# Designing an antibody against a bacterial thiosulfate sulfurtransferase

An arginine on a helix, flanked closely by glutamates, is the most distinctive residue of this site. It belongs to the target, a thiosulfate sulfurtransferase from a Verrucomicrobiales bacterium, and the binder is an antibody Fv. Every structure here, and every verdict on whether a mutation helps, hurts or spares binding, is computed rather than measured.

Target sequence: MRYWAIVIVAIFGVIGCEKKQGNNSSVEVVPAAETEAVMVEPRELAHLLKEKPELVVIDIRTPAEFAGGHIKGAVNIDFQREGFAEAIATLNAGVPTVFHCRSGGRSGQAQSLFESLPFTELYHFAAGSNGWSAAGYPINQ

Starting antibody: VH: QVQLQQSGPELVKPGASVKMSCKASGYTSTDNYIGWVKQRTGQGLEWIGEILPSLGFKYYNEKFKDKATLTADKSSNTAYMQLSSLTSEDSAVYFCARSKSRSDYSFAYWGQGTTVTVSS VL: DIELTQSPASLSASVGETVTITCRASGNINNKLAWYQQKQGKSPQLLVYKASNLADGVPSRFSGSGSGTQYSLKINSLQPEDFGSYYCQHDYGEDPITFGGGTKLEIK

The predicted pose of the binder on its target:
Amino acid sequence: MRYWAIVIVAIFGVIGCEKKQGNNSSVEVVPAAETEAVMVEPRELAHLLKEKPELVVIDIRTPAEFAGGHIKGAVNIDFQREGFAEAIATLNAGVPTVFHCRSGGRSGQAQSLFESLPFTELYHFAAGSNGWSAAGYPINQ
Amino acid sequence: QVQLQQSGPELVKPGASVKMSCKASGYTSTDNYIGWVKQRTGQGLEWIGEILPSLGFKYYNEKFKDKATLTADKSSNTAYMQLSSLTSEDSAVYFCARSKSRSDYSFAYWGQGTTVTVSS
Amino acid sequence: DIELTQSPASLSASVGETVTITCRASGNINNKLAWYQQKQGKSPQLLVYKASNLADGVPSRFSGSGSGTQYSLKINSLQPEDFGSYYCQHDYGEDPITFGGGTKLEIK
């Protein structure tokens, strides 16, 4: 994978979702983010879902949470599964993509991994499924 | 602290268009909605629509979708509304208003209003 | 679309009285409700947001309450400057933002 972070690491911190380690001043440079995620609120996500039918919603909650209700059409990729980083790396980065969890904790931890990939359009829905429901937007099962 | 200054009154002929402005001052971010509200004399408030300048997202009341066009210039902190094909039904005061936050669309700040008079 | 029904449409009261204005939503709006005051010839001013939070600078004699579909604005000990029109407004879900029809509060 042309994913940086392979490196170096020593230390603490580690790759994929890069451990927030201190810099290593060797010739190996920690790769910069490929794409900066744009933060969106529930109203803006609803706008994106309406205006961009190709938008892919990645729900990184557990399968049990997902089965209990999710945003229509969302794809579940459990943040805590083995091979999470590899699963995210298989996504089509040429398609507008939004990622979220329940309330922003897991998705905040996953943000650097998503941003390390060459998404053409990347959104972070930090309010998550909780914020979506609280704002009055529909949930599917 | 935040102030919204709207453009002056407009006297226009039926069938014309008018473009009004809403300039924010005392504001430190364009990351909130600017909404537009119509009020005819002696009547209530009608939401026309809103724009989020940071993302360029626009939301319209269906009643006004073919009447109003919302735009914004982030560099000047100015939002605009154009009304087209004016009729006497468009004679009103038009307010701009800024939301409380991106996640709570309560209008915390209001412009002074722009009066549009469509003469017959 | 969620409709807001304000009552009463008009109300006469004396300085010093306590009044309550109600706003009924046609469906649950999860406390996404605001109250505005508008004096004649002036812009509206935010009084209450999220059903019960007073906006900055609003006197404590104003209070908002309610949940679900039923909301109220209470004005204790009316002052001369409190006369004018009052509007509720919601911003819940995919429904368009709407205002209630208004309540005109006049001096008796």
């Amino acid at each position: 994978m042309r994913y940086w972070a392979i490196v170096i690491v020593a230390i603490f911190g580690v790759i994929g979702c890069e451990k927030k380690q201190g810099n290593n001043s060797s010739v190996e440079v920690v790769p910069a983010a490929e794409t900066e995620a744009v933060m969106v609120e529930p109203r803006e996500l609803a706008h994106l879902l309406k205006e961009k039918p190709e938008l892919v919603v990645i729900d990184i909650r557990t399968p049990a949470e997902f089965a209990g209700g999710h945003i229509k059409g969302a794809v579940n990729i459990d943040f805590q599964r083995e091979g999470f980083a590899e699963a995210i790396a298989t996504l089509n980065a040429g398609v507008p993509t939004v990622f979220h969890c329940r309330s922003g904790g897991r998705s905040g931890q996953a943000q650097s991994l998503f941003e390390s990939l060459p998404f053409t359009e990347l959104y972070h829905f930090a309010a998550g499924s909780n914020g979506w429901s609280a704002a009055g937007y529909p949930i599917n099962q | 602290q935040v102030q919204l200054q709207q453009s002056g009154p407009e006297l226009v002929k039926p069938g014309a268009s008018v473009k009004m402005s809403c300039k924010a001052s005392g504001y430190t971010s364009t990351d909130n909605y600017i909404g537009w509200v119509k009020q005819r004399t002696g009547q209530g408030l009608e939401w026309i629509g809103e724009i989020l300048p940071s993302l360029g997202f626009k939301y319209y009341n269906e009643k006004f979708k073919d009447k109003a066009t919302l735009t914004a210039d982030k560099s000047s902190n100015t939002a605009y509304m154009q009304l087209s094909s004016l009729t006497s039904e468009d004679s009103a005061v038009y307010f701009c208003a800024r939301s409380k936050s991106r996640s709570d669309y309560s209008f915390a700040y209001w412009g002074q209003g722009t009066t549009v008079t469509v003469s017959s | 679309d969620i409709e807001l029904t304000q009552s009463p449409a008009s109300l006469s009261a004396s300085v010093g009285e306590t009044v309550t204005i109600t706003c009924r939503a046609s469906g649950n709006i999860n406390n996404k409700l605001a109250w505005y005051q508008q004096k004649q010839g002036k812009s509206p001013q935010l009084l209450v947001y999220k059903a019960s939070n007073l906006a900055d600078g609003v006197p404590s004699r104003f209070s908002g309450s309610g949940s679900g579909t039923q909301y109220s604005l209470k004005i204790n000990s009316l002052q001369p400057e409190d006369f004018g029109s009052y509007y509720c407004q919601h911003d819940y879900g995919e429904d368009p933002i709407t205002f209630g029809g208004g309540t005109k509060l006049e001096i008796k």

That arginine is Arg43. It shares a helix with Glu44, His47 and Leu48, just after a loop carrying Met39 and Glu41. Ala135, Gly136 and Tyr137 form a neighbouring patch. The heavy chain initially faces the helix and loop, and the light chain faces the patch.

Antibody residues are marked heavy or light and numbered sequentially along each chain; unmarked residues belong to the target. Each design is made from, and compared with, the template, meaning the best design so far.

## Heavy phenylalanine 57 to arginine

Does heavy phenylalanine 57 to arginine give better affinity than the template has? No, predicted affinity is far poorer.

Heavy Phe57, in CDR-H2, lies against Glu44, His47 and Leu48. With arginine there, the complex cannot be modelled reliably, so no new contacts can be described. A flexible, charged side chain is probably a poor substitute for a flat, nonpolar ring on this surface. The template stays.

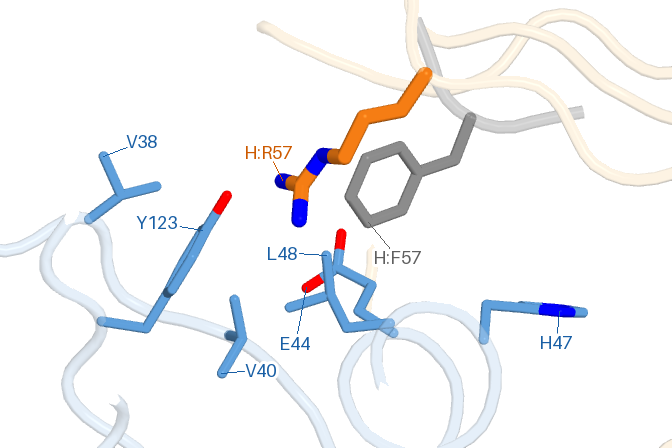
Heavy phenylalanine 57 to arginine near Glu44, His47 and Leu48, with the old side chain gray, the new one orange and target residues blue. Only one of the repeated predictions is pictured each time, with dashes for its possible hydrogen bonds; the text follows the consensus of the predictions, so the two can differ.

## Light isoleucine 97 to histidine

How does light isoleucine 97 to histidine affect recognition of the target? Recognition is predicted to improve.

Both side chains at this CDR-L3 position only graze Arg43, and heavy Tyr59 loses its hydrogen bond to the Arg43 backbone. These contacts do not explain the gain, though a polar ring may be a better neighbour for an arginine. This design becomes the template.

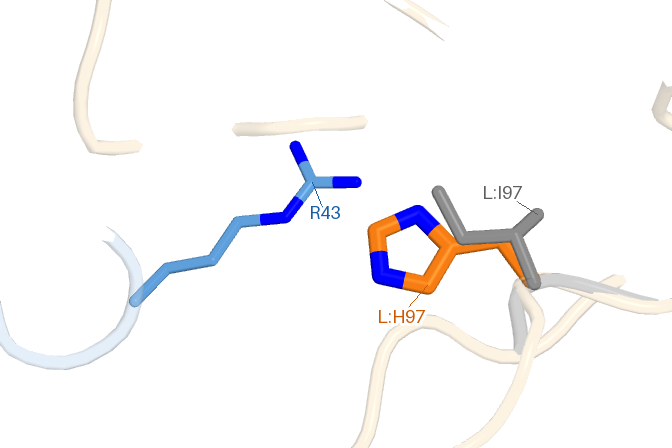
Light isoleucine 97 to histidine beside Arg43.

## Heavy tyrosine 59 to arginine

What change in affinity follows from heavy tyrosine 59 to arginine? Predicted affinity falls.

Heavy Tyr59, in CDR-H2, rests on Arg43 and His47. Arginine still touches Arg43 and adds a hydrogen bond to Tyr137, but it leaves His47 and brings positive charges close together. Elsewhere, heavy Leu55 trades Glu44 for Val38, and the heavy Arg102 backbone bonds to Arg43. Repulsion and lost ring packing plausibly outweigh the additions. The mutation is dropped.

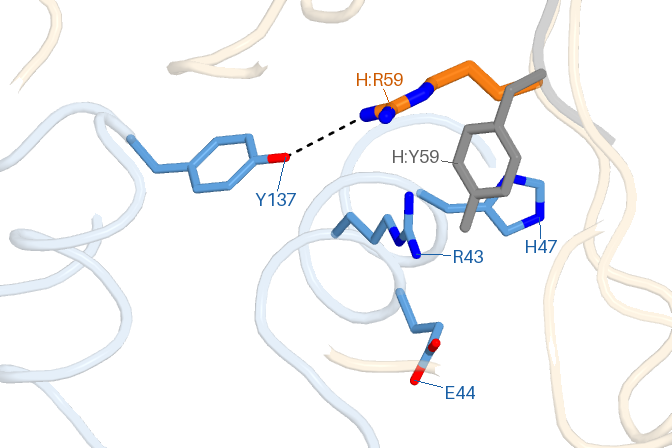
Heavy tyrosine 59 to arginine with Arg43, Glu44, His47 and Tyr137.

## Heavy leucine 52 to isoleucine and heavy serine 103 to threonine

Can you order heavy leucine 52 to isoleucine with heavy serine 103 to threonine without worrying about losing binding? By the prediction, yes: binding should improve.

In CDR-H2, heavy Ile52 largely gives up the leucine's contact with Glu44. In CDR-H3, heavy Thr103 settles against Glu41, which serine only brushed. Light Gly93 loses its backbone hydrogen bonds to Ala135 and Tyr137. Threonine's extra methyl group may help, but the mutations arrive together, so neither can take the credit. Both enter the template.

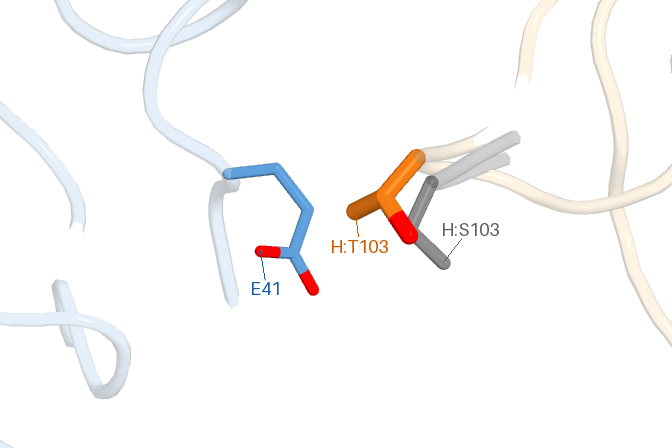
Heavy serine 103 to threonine beside Glu41.

## Heavy tyrosine 59 to glutamine

Does heavy tyrosine 59 to glutamine improve on the template's affinity? No, modelled affinity is much poorer.

The tyrosine's packing on Arg43 and His47 disappears, and glutamine finds no lasting contact. Light Gly93 regains its backbone bonds and light His97 hydrogen bonds to Arg43, evidently without compensating. Glutamine is neutral, so avoiding repulsion is not enough here; the ring's broad surface seems to matter. Tyrosine stays.

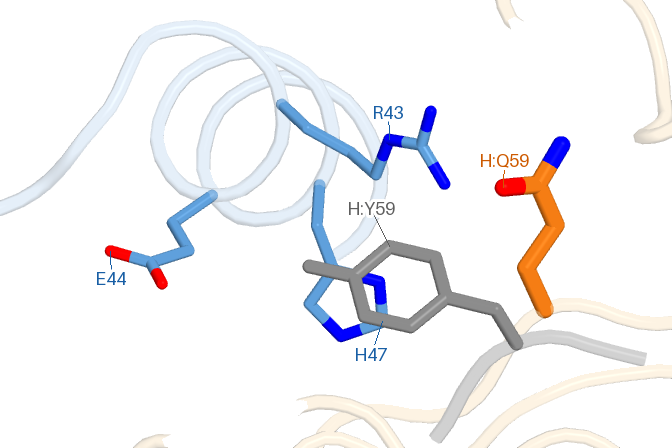
Heavy tyrosine 59 to glutamine with Arg43, Glu44 and His47.

## Light histidine 97 to isoleucine

What does restoring the original residue, light histidine 97 to isoleucine, do to recognition? Predicted recognition suffers badly.

Again, either side chain hardly reaches Arg43. Heavy Ile52 gains packing on Glu44 and light Gly93 recovers its backbone bonds, while light Glu94 loses a salt bridge to Lys50. That loss may contribute, but the contacts leave the size of the drop unclear. Histidine is favored in both directions of the swap, and it remains.

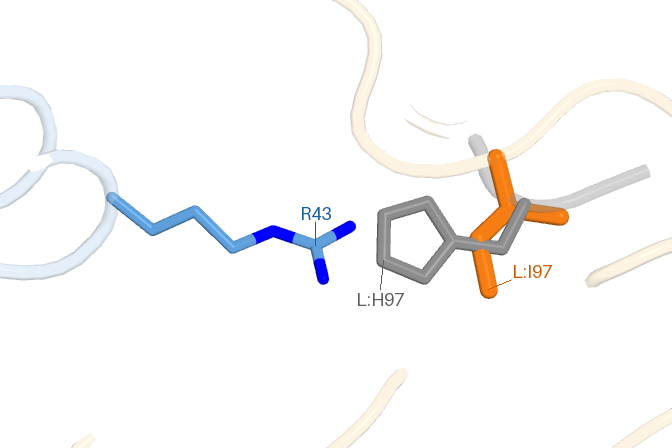
Light histidine 97 to isoleucine beside Arg43.

## Light glycine 93 to glutamate

How does affinity respond to light glycine 93 to glutamate? Predicted affinity holds about steady.

Light Gly93, in CDR-L3, sits at the fringe of Arg43, Ala135 and Tyr137. Glutamate leans on Tyr137 and hydrogen bonds to Arg43 through its own backbone, while heavy Glu50 loses packing on Arg43. The changes may roughly cancel, and the added negative charge forms no salt bridge. The template is unchanged.

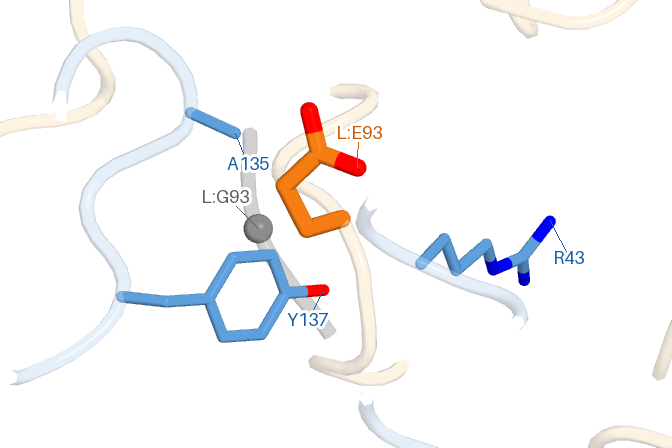
Light glycine 93 to glutamate with Arg43, Ala135 and Tyr137.

## Heavy tyrosine 105 to arginine

Can you order heavy tyrosine 105 to arginine and expect to keep binding? No, binding is predicted to drop sharply.

Heavy Tyr105, in CDR-H3, lies against Arg43. Arginine keeps that contact but replaces an aromatic ring, a good partner for a cation, with another positive charge. Repulsion is a likely cause, and the return of the light Gly93 backbone bonds does not rescue the design. It is set aside.

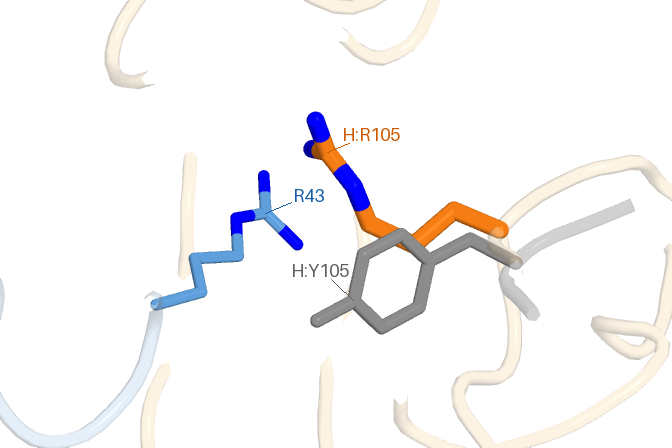
Heavy tyrosine 105 to arginine beside Arg43.

## Heavy arginine 102 to lysine

Does heavy arginine 102 to lysine give better affinity than the template has? No, computed affinity is far poorer.

Heavy Arg102, in CDR-H3, hydrogen bonds to the Met39 backbone, rests on Glu41 and forms a salt bridge with Glu44. Lysine keeps the Met39 and Glu41 contacts but loses the bridge, while the light Gly93 backbone bonds reappear. Charge alone seems insufficient: arginine's forked tip can probably reach Met39 and Glu44 at once, where lysine's amine cannot. Arginine stays.

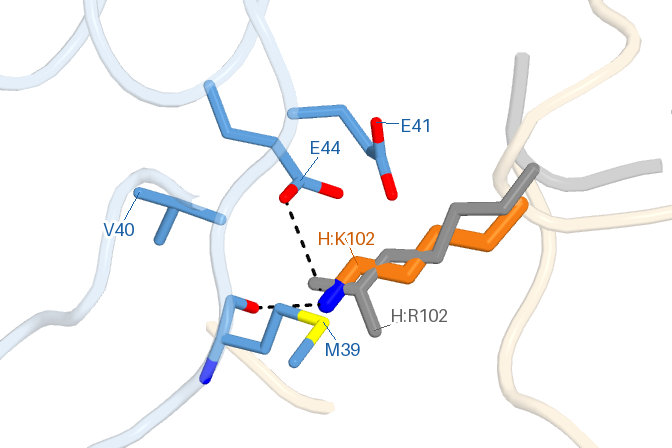
Heavy arginine 102 to lysine with Met39, Glu41 and Glu44.

## Light glycine 93 to arginine

What is the effect of light glycine 93 to arginine on recognition? Predicted recognition improves.

Where glycine made only glancing contact, arginine lies along Gly136 and Tyr137 and hydrogen bonds to the Gly136 backbone. Heavy Glu50 loses packing on Arg43. Glutamate here also reached Tyr137 and cost the same packing, with no net gain, so the hold on Gly136 probably makes the difference. This design is the new template.

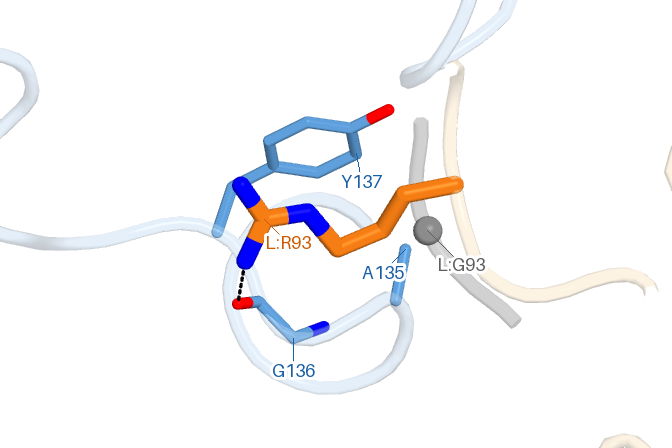
Light glycine 93 to arginine with Ala135, Gly136 and Tyr137.

## Heavy tyrosine 33 to glutamine

Which way does heavy tyrosine 33 to glutamine move affinity? Predicted affinity falls.

Heavy Tyr33, in CDR-H1, covers Arg43 and Glu44 and hydrogen bonds to the latter. Glutamine scarcely meets either. Heavy Ile52 gains packing on Glu44 and heavy Arg102 on Met39, but these apparently cannot replace a long, rigid ring tipped with a hydroxyl. The template keeps tyrosine.

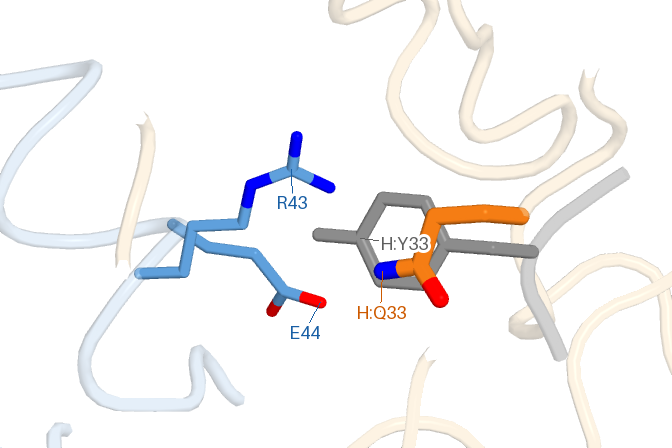
Heavy tyrosine 33 to glutamine with Arg43 and Glu44.

## Heavy glutamate 50 to valine

Is heavy glutamate 50 to valine safe to order without losing binding? No, the prediction is a large drop.

Heavy Glu50, in CDR-H2, forms a salt bridge with Arg43. Valine, short and uncharged, makes no stable contact, and light Glu94 also loses its packing on Tyr137. Surrounding Arg43 while removing its countercharge is probably costly. The mutation is not kept.

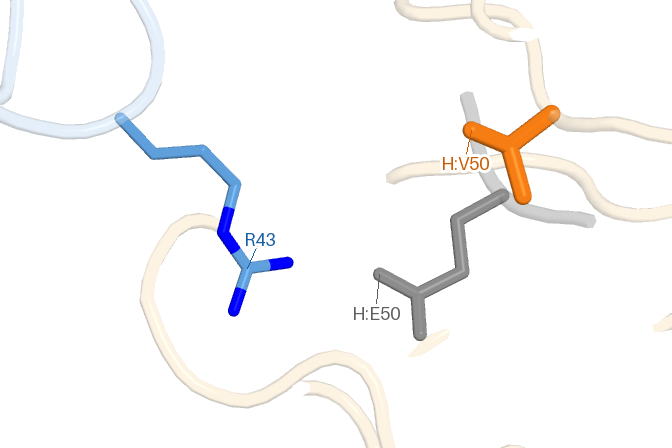
Heavy glutamate 50 to valine beside Arg43.

## Heavy tyrosine 33 to serine and light glutamate 94 to histidine

Do heavy tyrosine 33 to serine and light glutamate 94 to histidine together raise affinity? No, predicted affinity is poorer.

Heavy Ser33 loses the tyrosine's packing and hydrogen bond, and merely skims Arg43. In CDR-L3, light His94 keeps the glutamate's hydrogen bonds to Tyr137 but not its packing. Heavy Ile52 again moves onto Glu44. The earlier glutamine result suggests that losing heavy Tyr33 contributes, but this pair cannot separate the effects. Neither is carried forward.

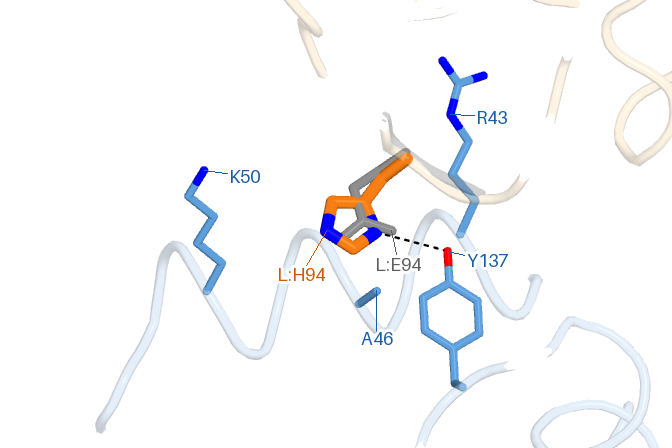
Light glutamate 94 to histidine with Arg43, Ala46, Lys50 and Tyr137.

## Heavy phenylalanine 57 to leucine and heavy arginine 102 to glutamine

How is recognition affected by heavy phenylalanine 57 to leucine with heavy arginine 102 to glutamine? It is predicted to suffer severely.

No trustworthy bound arrangement emerges, so the new contacts are unknown. Leucine removes the ring that spans Glu44, His47 and Leu48, and glutamine removes the charge paired with Glu44. Either or both could be responsible. The template stands.

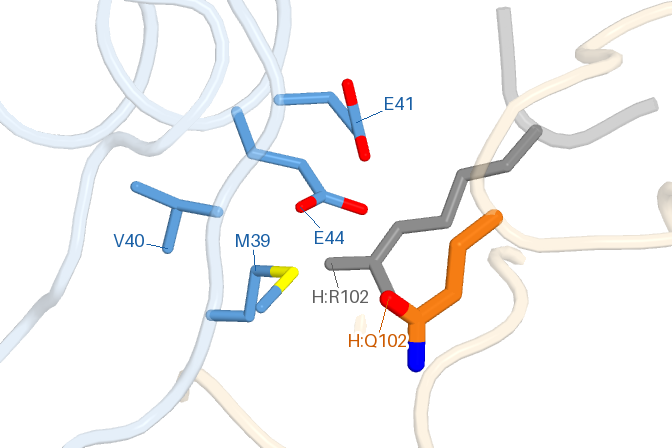
Heavy arginine 102 to glutamine with Met39, Glu41 and Glu44.

## Heavy arginine 102 to isoleucine

What happens to affinity with heavy arginine 102 to isoleucine? Predicted affinity falls steeply.

Isoleucine still touches Glu41, but its hydrocarbon side chain can make neither the hydrogen bond to Met39 nor the salt bridge to Glu44. Lysine also lost that bridge, which points to it as the shared cause. Arginine is retained.

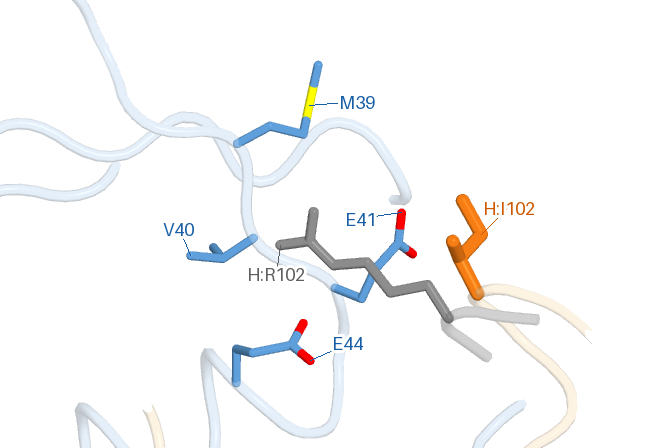
Heavy arginine 102 to isoleucine with Met39, Glu41 and Glu44.

## Heavy tyrosine 59 to leucine

Can you order heavy tyrosine 59 to leucine without risking binding? No, modelled binding drops a long way.

Leucine keeps the contact with His47 but loses Arg43. Light His97 gains a hydrogen bond to Arg43, while light Glu94 loses its packing and backbone bond with Tyr137. Among the replacements tried here, none reaches both Arg43 and His47, which may be why tyrosine is favored. It stays in the template.

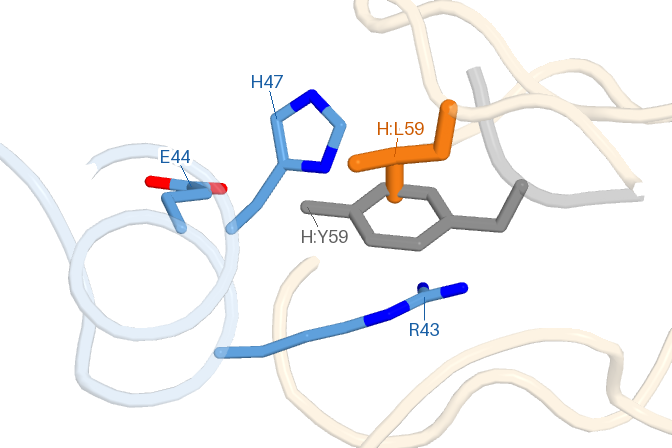
Heavy tyrosine 59 to leucine with Arg43, Glu44 and His47.

## What this target wants from a binder

The best design carries heavy leucine 52 to isoleucine, heavy serine 103 to threonine, light isoleucine 97 to histidine and light glycine 93 to arginine. It is predicted to bind far better than the starting antibody, with a confidently modelled interface.

Final antibody: VH: QVQLQQSGPELVKPGASVKMSCKASGYTSTDNYIGWVKQRTGQGLEWIGEIIPSLGFKYYNEKFKDKATLTADKSSNTAYMQLSSLTSEDSAVYFCARSKSRTDYSFAYWGQGTTVTVSS VL: DIELTQSPASLSASVGETVTITCRASGNINNKLAWYQQKQGKSPQLLVYKASNLADGVPSRFSGSGSGTQYSLKINSLQPEDFGSYYCQHDYREDPHTFGGGTKLEIK

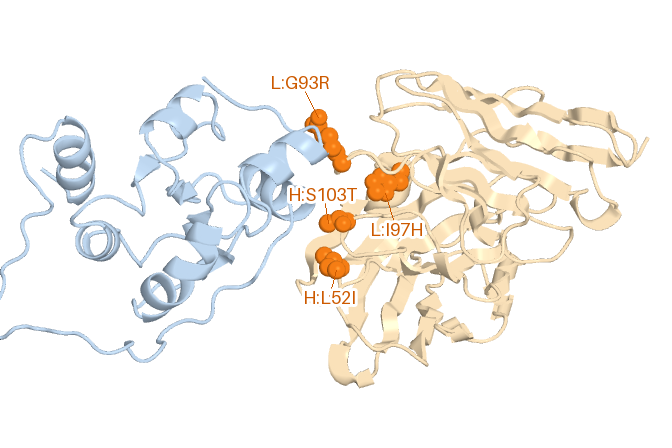
The whole final complex, with the target pale blue, the antibody pale orange and side chains that differ from the start as orange spheres.

The predictions favor complementary charges on the target's helix: glutamate at heavy 50 for Arg43, and arginine at heavy 102 for Glu44 and the Met39 backbone. Around them they favor aromatic rings, with tyrosines at heavy 33, 59 and 105 against Arg43, and phenylalanine at heavy 57 across Glu44, His47 and Leu48.

At the margins, they favor arginine at light 93 along Gly136 and Tyr137, and histidine at light 97 for reasons the contacts leave open. Heavy Ile52 and heavy Thr103 are supported only as a pair.

They disfavor positive charge close to Arg43, smaller or more flexible replacements for the rings, and breaking either salt bridge, even by a swap as mild as arginine to lysine. Hydrogen bonds gained elsewhere do not make up for those losses in these models.